The starting design was a 74-residue minibinder of four helices, modelled against cystatin-B, an inhibitor of cysteine proteases.

Target sequence: MATLCGGTSPSKDADEKIQKICDSVKHHAEAKSGKNFEIFKAVSYTSQVVAGTNYFVKVHTGGDEHIHLRIHVKLGGEIELAAIQHPKSAQDPIAYF

Starting design: MSEEDREVEELYRKYIEEFGEPDSDYVDYALERGASSEDIIEQVRRNSRREGASPIEVRVVELMLRRVLRERLQ

Predicted starting complex, target first:
Amino acid sequence: MATLCGGTSPSKDADEKIQKICDSVKHHAEAKSGKNFEIFKAVSYTSQVVAGTNYFVKVHTGGDEHIHLRIHVKLGGEIELAAIQHPKSAQDPIAYF
Amino acid sequence: MSEEDREVEELYRKYIEEFGEPDSDYVDYALERGASSEDIIEQVRRNSRREGASPIEVRVVELMLRRVLRERLQ
Repeated sequence: MATLCGGTSPSKDADEKIQKICDSVKHHAEAKSGKNFEIFKAVSYTSQVVAGTNYFVKVHTGGDEHIHLRIHVKLGGEIELAAIQHPKSAQDPIAYF
Repeated sequence: MSEEDREVEELYRKYIEEFGEPDSDYVDYALERGASSEDIIEQVRRNSRREGASPIEVRVVELMLRRVLRERLQ
């Protein structure tokens, strides 16, 4: 049987759990982007089941500006910011990267 | 119980304690599109290994998936 390549879920609205995960990597995201975010509101996300979870999160950072975060939540509890994409707009869909 | 089995159970409990029950969105999506349990488990095992997961970690994520699948397939 053919397997589902990628293993990524459909996107859904962010919730309190996703916001907390984003907040834990906020300073790392600021360092990588060279910006300080007054607003850092998770909007939507998709996920990929690995050992732990990879989250791909659209985050509103003020005005029309967004960033996309790839965050790895490891089985041992460590949360790692693996990649960012910026700038993004409200119109850019969150997806695997 | 073996040392490996104990390690698997401890890691599983730690993850559940920190993050709650495993997200079922991928499983639900895959089942809706006609994937079998075996296909879902193998897809995730492959992804986990590509991300550098240890054999213990792969066992843990498989345990999570089998519990979610059991609930869905009855």

Helices 2 and 3 lay along the target's N-terminal segment, with Asp25 salt-bridged to target Lys12. Val44, Ser48 and Val61 met the target's Val49 to Ala51, while Leu11, Tyr15 and helix 4 surrounded target Leu75. Nothing was measured: every structure was computed, and every statement about binding came from a predicted score for the interface. Each mutant was made from the incumbent, the best design so far, and compared with it. Residues belong to the binder unless assigned to the target.

Mutant 1, Asp25Leu with Tyr26Phe, was inferior by the score. Leu25 rested against target Pro10 and Lys12 but could not form the salt bridge, and Phe26 exchanged target Gly7 for Val49. Losing the charge pair may have outweighed the new nonpolar contacts.

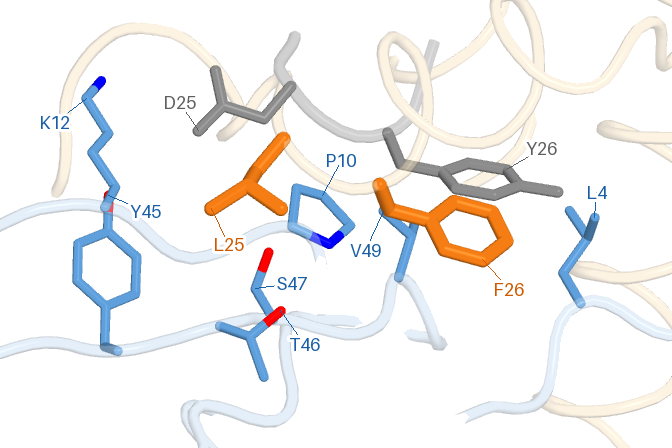
Tyr26Phe and Asp25Leu near target Leu4, Lys12 and Val49, with old side chains gray, new ones orange and target residues blue. Here and below, any dashes link polar atoms that lie close in one sampled model; the text goes by what most predictions agree on, which may be fewer bonds.

Mutant 2 combined Leu11Ala and Asn47Met, and predicted affinity fell. Ala11 no longer reached target Leu75, and Met47 gave up a hydrogen bond to the backbone of target Gly6 for only glancing contacts. Either loss could have been responsible.

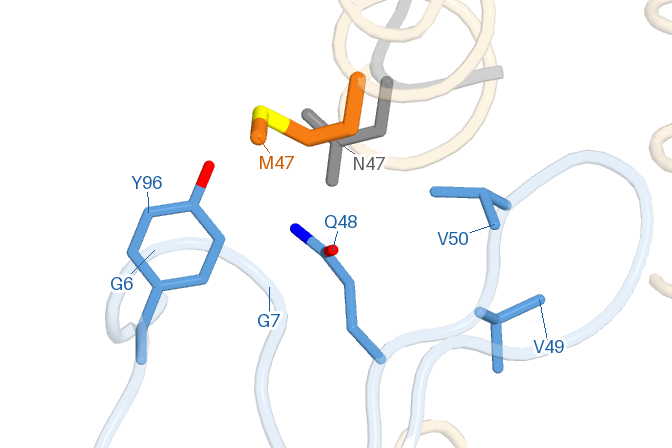
Asn47Met near target Gly6, Gln48 and Val50.

Mutant 3, with Tyr15Phe, Asp25Tyr, Arg46Lys and Asn47Ser, gave a weaker modelled interaction. The hydrogen bonds from position 15 to target Thr53 and from position 47 to target Gly6 disappeared, as did the salt bridge at position 25. Tyr25 lay along target Thr8 to Pro10, apparently without compensating for them.

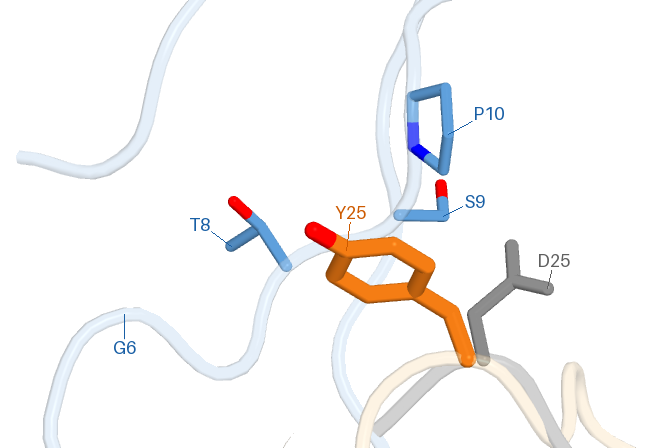
Asp25Tyr near target Thr8, Ser9 and Pro10, with the old binder superposed on the new pose.

Mutant 4 paired Ser24Gly with Tyr26Asp and was superior by the score. Tyr26 had leaned on target Leu4 and Gly7; Asp26 instead met target Gln48 and hydrogen-bonded to the backbone of target Val49. A short carboxylate suits an exposed strand edge, and glycine's flexibility may have helped neighbouring Asp23 form its new salt bridge with target Lys12. Both mutations were carried forward.

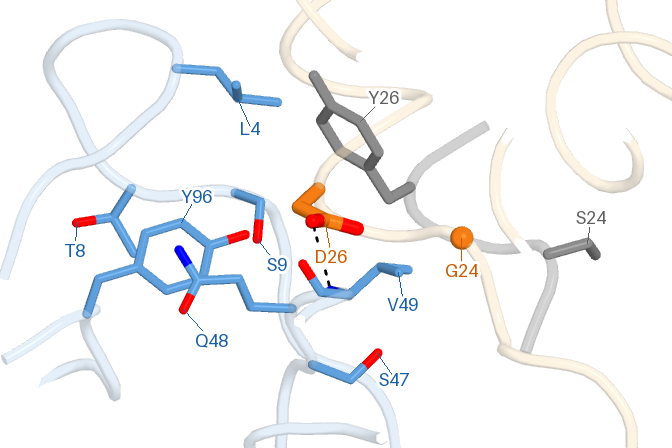
Tyr26Asp and Ser24Gly near target Ser47, Gln48 and Val49.

In mutant 5, Phe19Ser and Asp25Glu were predicted to be severely damaging. No reliable placement of the binder emerged. In the incumbent, Phe19 covered target Val73 and Gly77, and Asp25 bonded to target Lys12 and Ser47. Serine lacks the ring and glutamate lengthens the acid's reach, so either could have spoiled the fit.

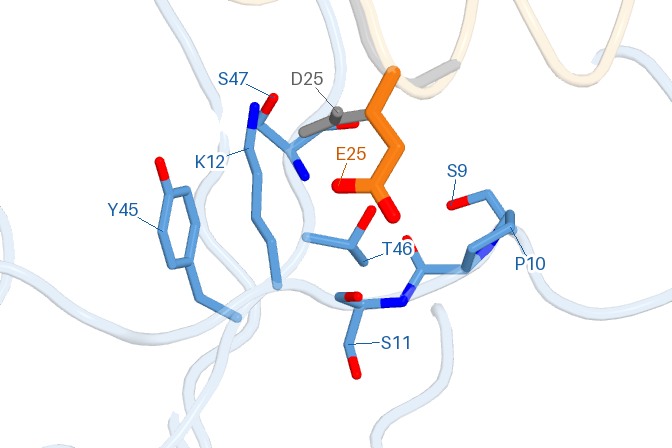
Asp25Glu near target Lys12 and Ser47, with the mutant superposed on the incumbent's pose.

Mutant 6 carried Asp23Trp, Asp25Val, Arg33His and Ile40Leu, and its predicted affinity dropped. Both acids that had paired with target Lys12 were gone. The binder shifted, and Asp26 left the backbone of target Val49 for Lys12 and Ser47, suggesting that this lysine favored having an acidic partner.

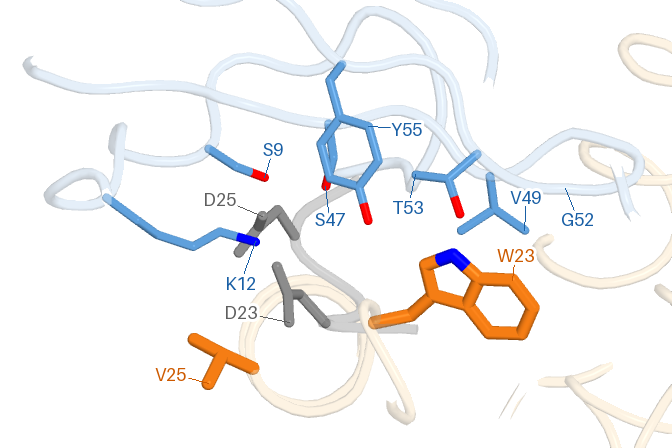
Asp23Trp and Asp25Val near target Lys12, Ser47 and Val49.

Mutant 7, comprising Asp26Tyr, Arg33His, Glu51Gln and Glu57Val, was far inferior by the score. Its position on the target was too uncertain to assign contacts. Restoring tyrosine removed the carboxylate that had bonded to target Val49, a plausible cost that could not be separated from the other mutations.

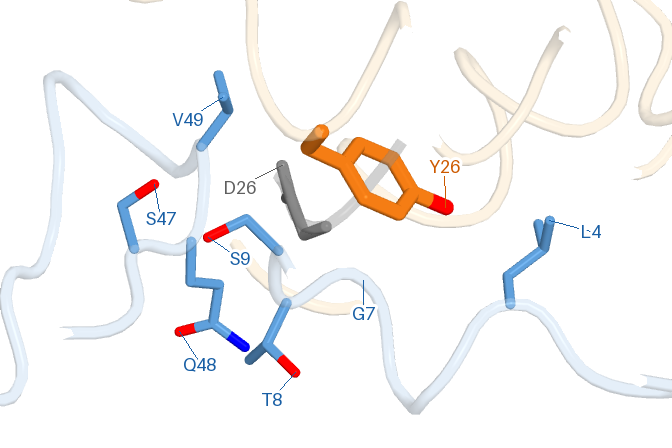
Asp26Tyr near target Leu4, Gln48 and Val49.

Mutant 8 introduced Asp23Met, Asp26His, Ala30Gln and Asn47Arg, and the modelled interaction weakened. Met23 and His26 both settled against target Val49, whose backbone now bonded to Arg47. That replacement bond seemingly did not offset the loss of Asp23's links to target Lys12 and Tyr45, or a shift that parted Tyr15 from target Thr53.

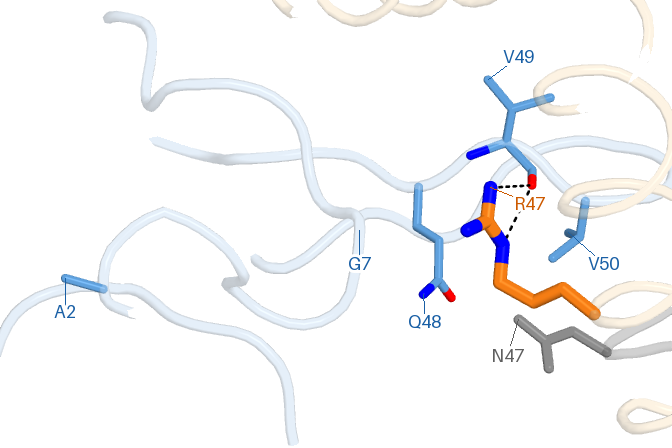
Asn47Arg near target Gln48, Val49 and Val50.

With Tyr15Met and Gln43Leu in mutant 9, predicted affinity fell sharply. Tyr15 had nestled among target Gly52, Val73, Lys74 and Leu75 while bonding to Thr53; methionine retained only Leu75, and the binder moved. Position 43 still touched target Leu4, making the missing aromatic side chain the likelier cause.

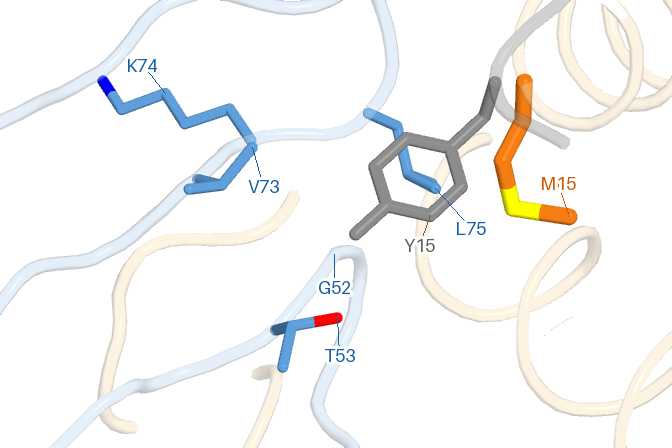
Tyr15Met near target Gly52, Thr53 and Leu75.

In mutant 10, Tyr15Phe, Tyr29Met, Ala30Leu and Arg72Leu together were predicted to be highly damaging. Phe15 preserved most of the ring's packing but had no hydroxyl for target Thr53. Met29 lost the bond to target Gly6, Leu30 reached target Leu4, and Leu72 stayed off the interface. As in mutants 3 and 9, the result was consistent with a role for Tyr15's hydrogen bond.

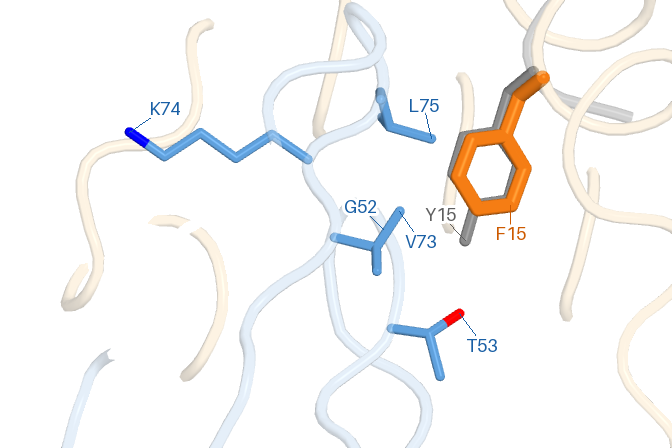
Tyr15Phe near target Thr53, Lys74 and Leu75.

Mutant 11, Asp25Gly with Tyr29Met, scored below the incumbent. Gly25 held target Ser47 through its backbone alone and offered no charge to target Lys12. Met29 lost the bond to target Gly6 but lay against Ser9, Pro10 and Tyr96. Removal of the acid was probably the greater cost.

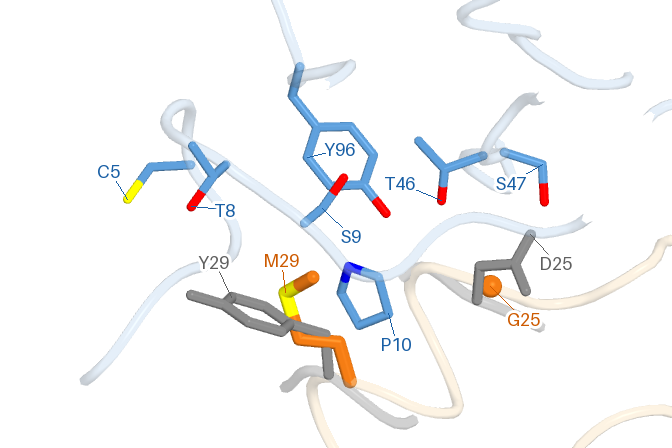
Tyr29Met and Asp25Gly near target Pro10, Ser47 and Tyr96.

Mutant 12 carried Asp23Glu, Ala30Leu, Gln43Glu and Glu51Gln, and predicted affinity rose. Glu23 kept the bonds to target Lys12 and Tyr45, and its longer side chain also rested on that tyrosine. Leu30 reached target Ala2 and Leu4, whereas Glu43 made little contact. Gln51 traded a salt bridge with target Arg70 for hydrogen bonds to Arg70 and His72. Added packing with polar bonding preserved may explain the gain, and all four mutations entered the incumbent.

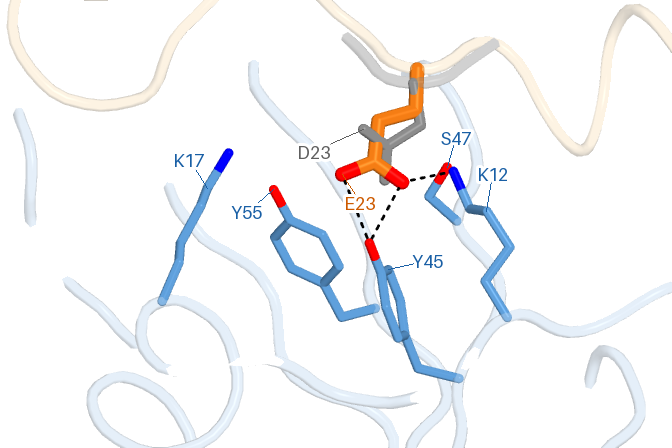
Asp23Glu near target Lys12 and Tyr45.

Mutant 13 introduced Leu11Gly, Phe19Met, Glu43Asp and Val60Leu, and the modelled interaction became much weaker. Position 19 moved from target Val73 and Gly77 to Lys17 and Tyr55, and Leu60 lost hold of target Leu75. In the shifted pose Asp25 also lost bonds to target Ser47, suggesting that disturbing the hydrophobic contacts unsettled the polar ones.

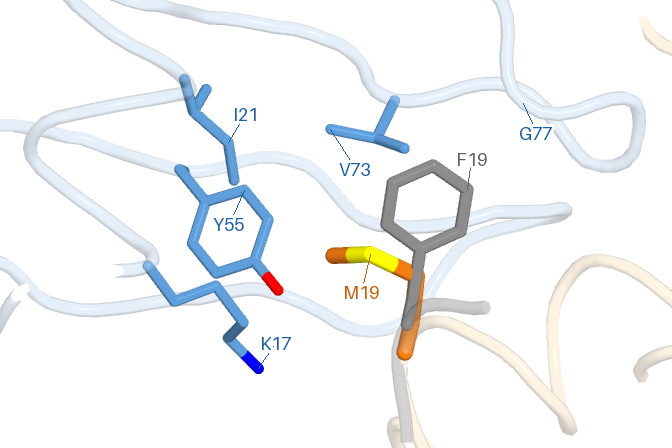
Phe19Met near target Lys17, Tyr55 and Val73.

Mutant 14, Glu43Ile with Ser48Met, was markedly inferior by the score. Met48 touched target Ala51 but could not reproduce serine's hydrogen bond to its backbone, and Ile43 found no lasting partner. The binder shifted, separating Asp26 and Val44 from their packing with target Val49, perhaps because methionine was too bulky so close to the target's loop.

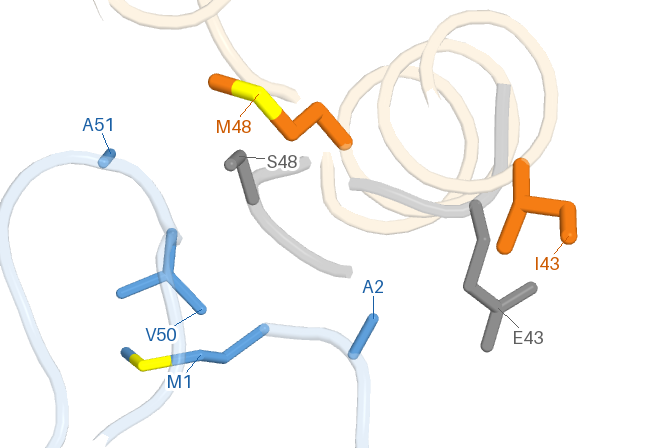
Ser48Met and Glu43Ile near target Ala2, Val50 and Ala51.

Mutant 15 combined Glu23Ser, Arg46Trp, Ser48Leu and Ala53Thr, and predicted affinity fell steeply. The model gave no trustworthy arrangement of the complex. Arg46 and Ala53 had only grazed the target, so the likelier causes were loss of the acid facing target Lys12 and of the hydroxyl facing target Ala51.

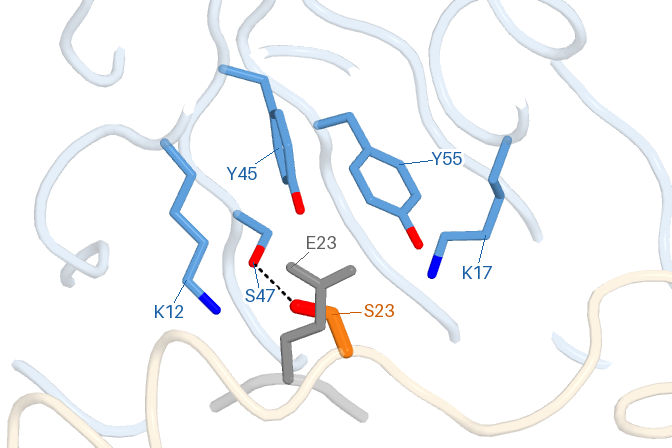
Glu23Ser near target Lys12 and Tyr45.

In mutant 16, Leu11Trp, Asp25Val, Tyr29Gln and Val61Met were predicted to be damaging. Trp11 and Met61 added packing on target Leu75, but Val25 gave up the salt bridge to target Lys12 and the side-chain bonds to Ser47. Extra nonpolar contact again appeared to be a poor substitute for Asp25.

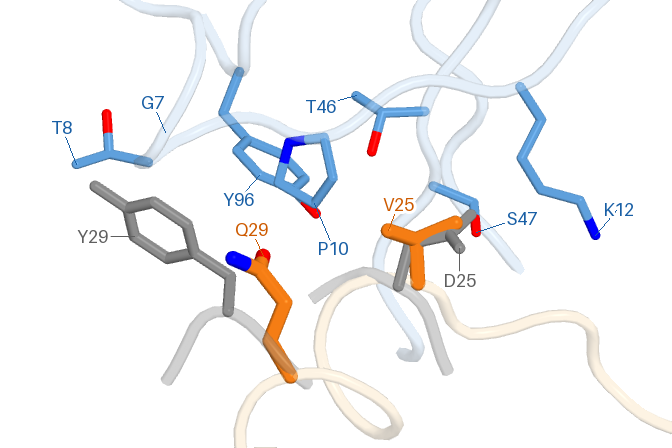
Asp25Val and Tyr29Gln near target Pro10, Lys12 and Ser47.

Mutant 17 introduced Tyr29Met, Asp39Gln, Val58Leu and Arg67Lys, and the modelled interaction became much stronger. Tyr29 had touched target Leu4 and Ser9, whereas flexible Met29 fitted among Cys5, Pro10 and Tyr96. Leu30 also gained target Cys5, and Arg33 bonded to the backbone of target Gly6 and Thr8. The other new residues made little or no contact, which pointed to Met29 without isolating it. Tyr29Met had also appeared in the inferior mutants 10 and 11, so any benefit presumably depended on context, such as keeping Tyr15 and Asp25. All four mutations were retained.

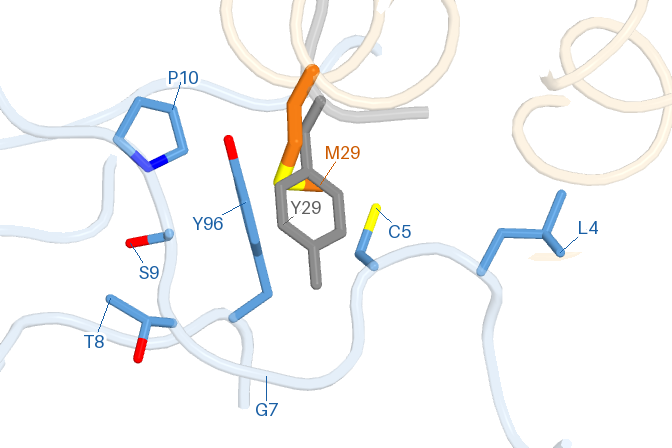
Tyr29Met near target Cys5, Pro10 and Tyr96.

Mutant 17 was the best design overall, far superior to the start by the score and with a confidently predicted interface. It carried Asp23Glu, Ser24Gly, Tyr26Asp, Tyr29Met, Ala30Leu, Asp39Gln, Gln43Glu, Glu51Gln, Val58Leu and Arg67Lys.

Final design: MSEEDREVEELYRKYIEEFGEPEGDDVDMLLERGASSEQIIEEVRRNSRRQGASPIELRVVELMLRKVLRERLQ

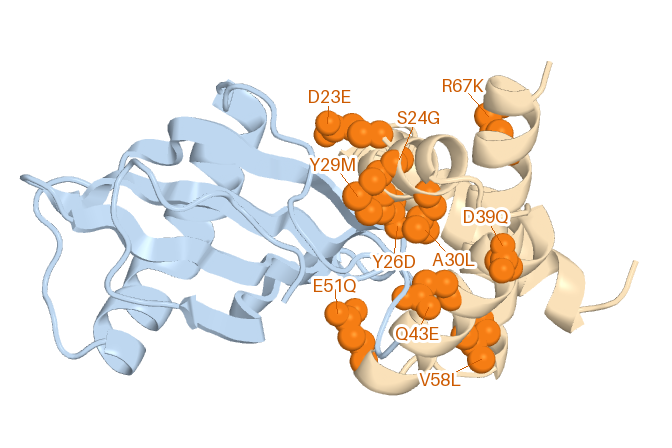
The final complex, with the target pale blue, the binder pale orange and side chains that differ from the start as orange spheres.

For cystatin-B, the predictions favored an acidic cluster at the start of helix 2: Glu23 and Asp25 facing target Lys12, Tyr45 and Ser47, and Asp26 bonding to the backbone of target Val49. Beside it, they favored nonpolar Met29 and Leu30 against the target's N-terminal segment, with Arg33 bonding to its backbone. The rest of the modelled interface used a small hydroxyl at position 48 for target Ala51, an amide at 51 for target Asn54 and His72, and aromatic rings at 15 and 19, with Tyr15 also bonding to target Thr53. Valines at 44, 60 and 61 covered nonpolar target side chains. Because mutations always came in groups, these individual roles remained inferences. The predictions argued against removing the clustered acids, replacing Tyr15 or Phe19, enlarging Ser48, and buying hydrophobic contact at the expense of these polar bonds.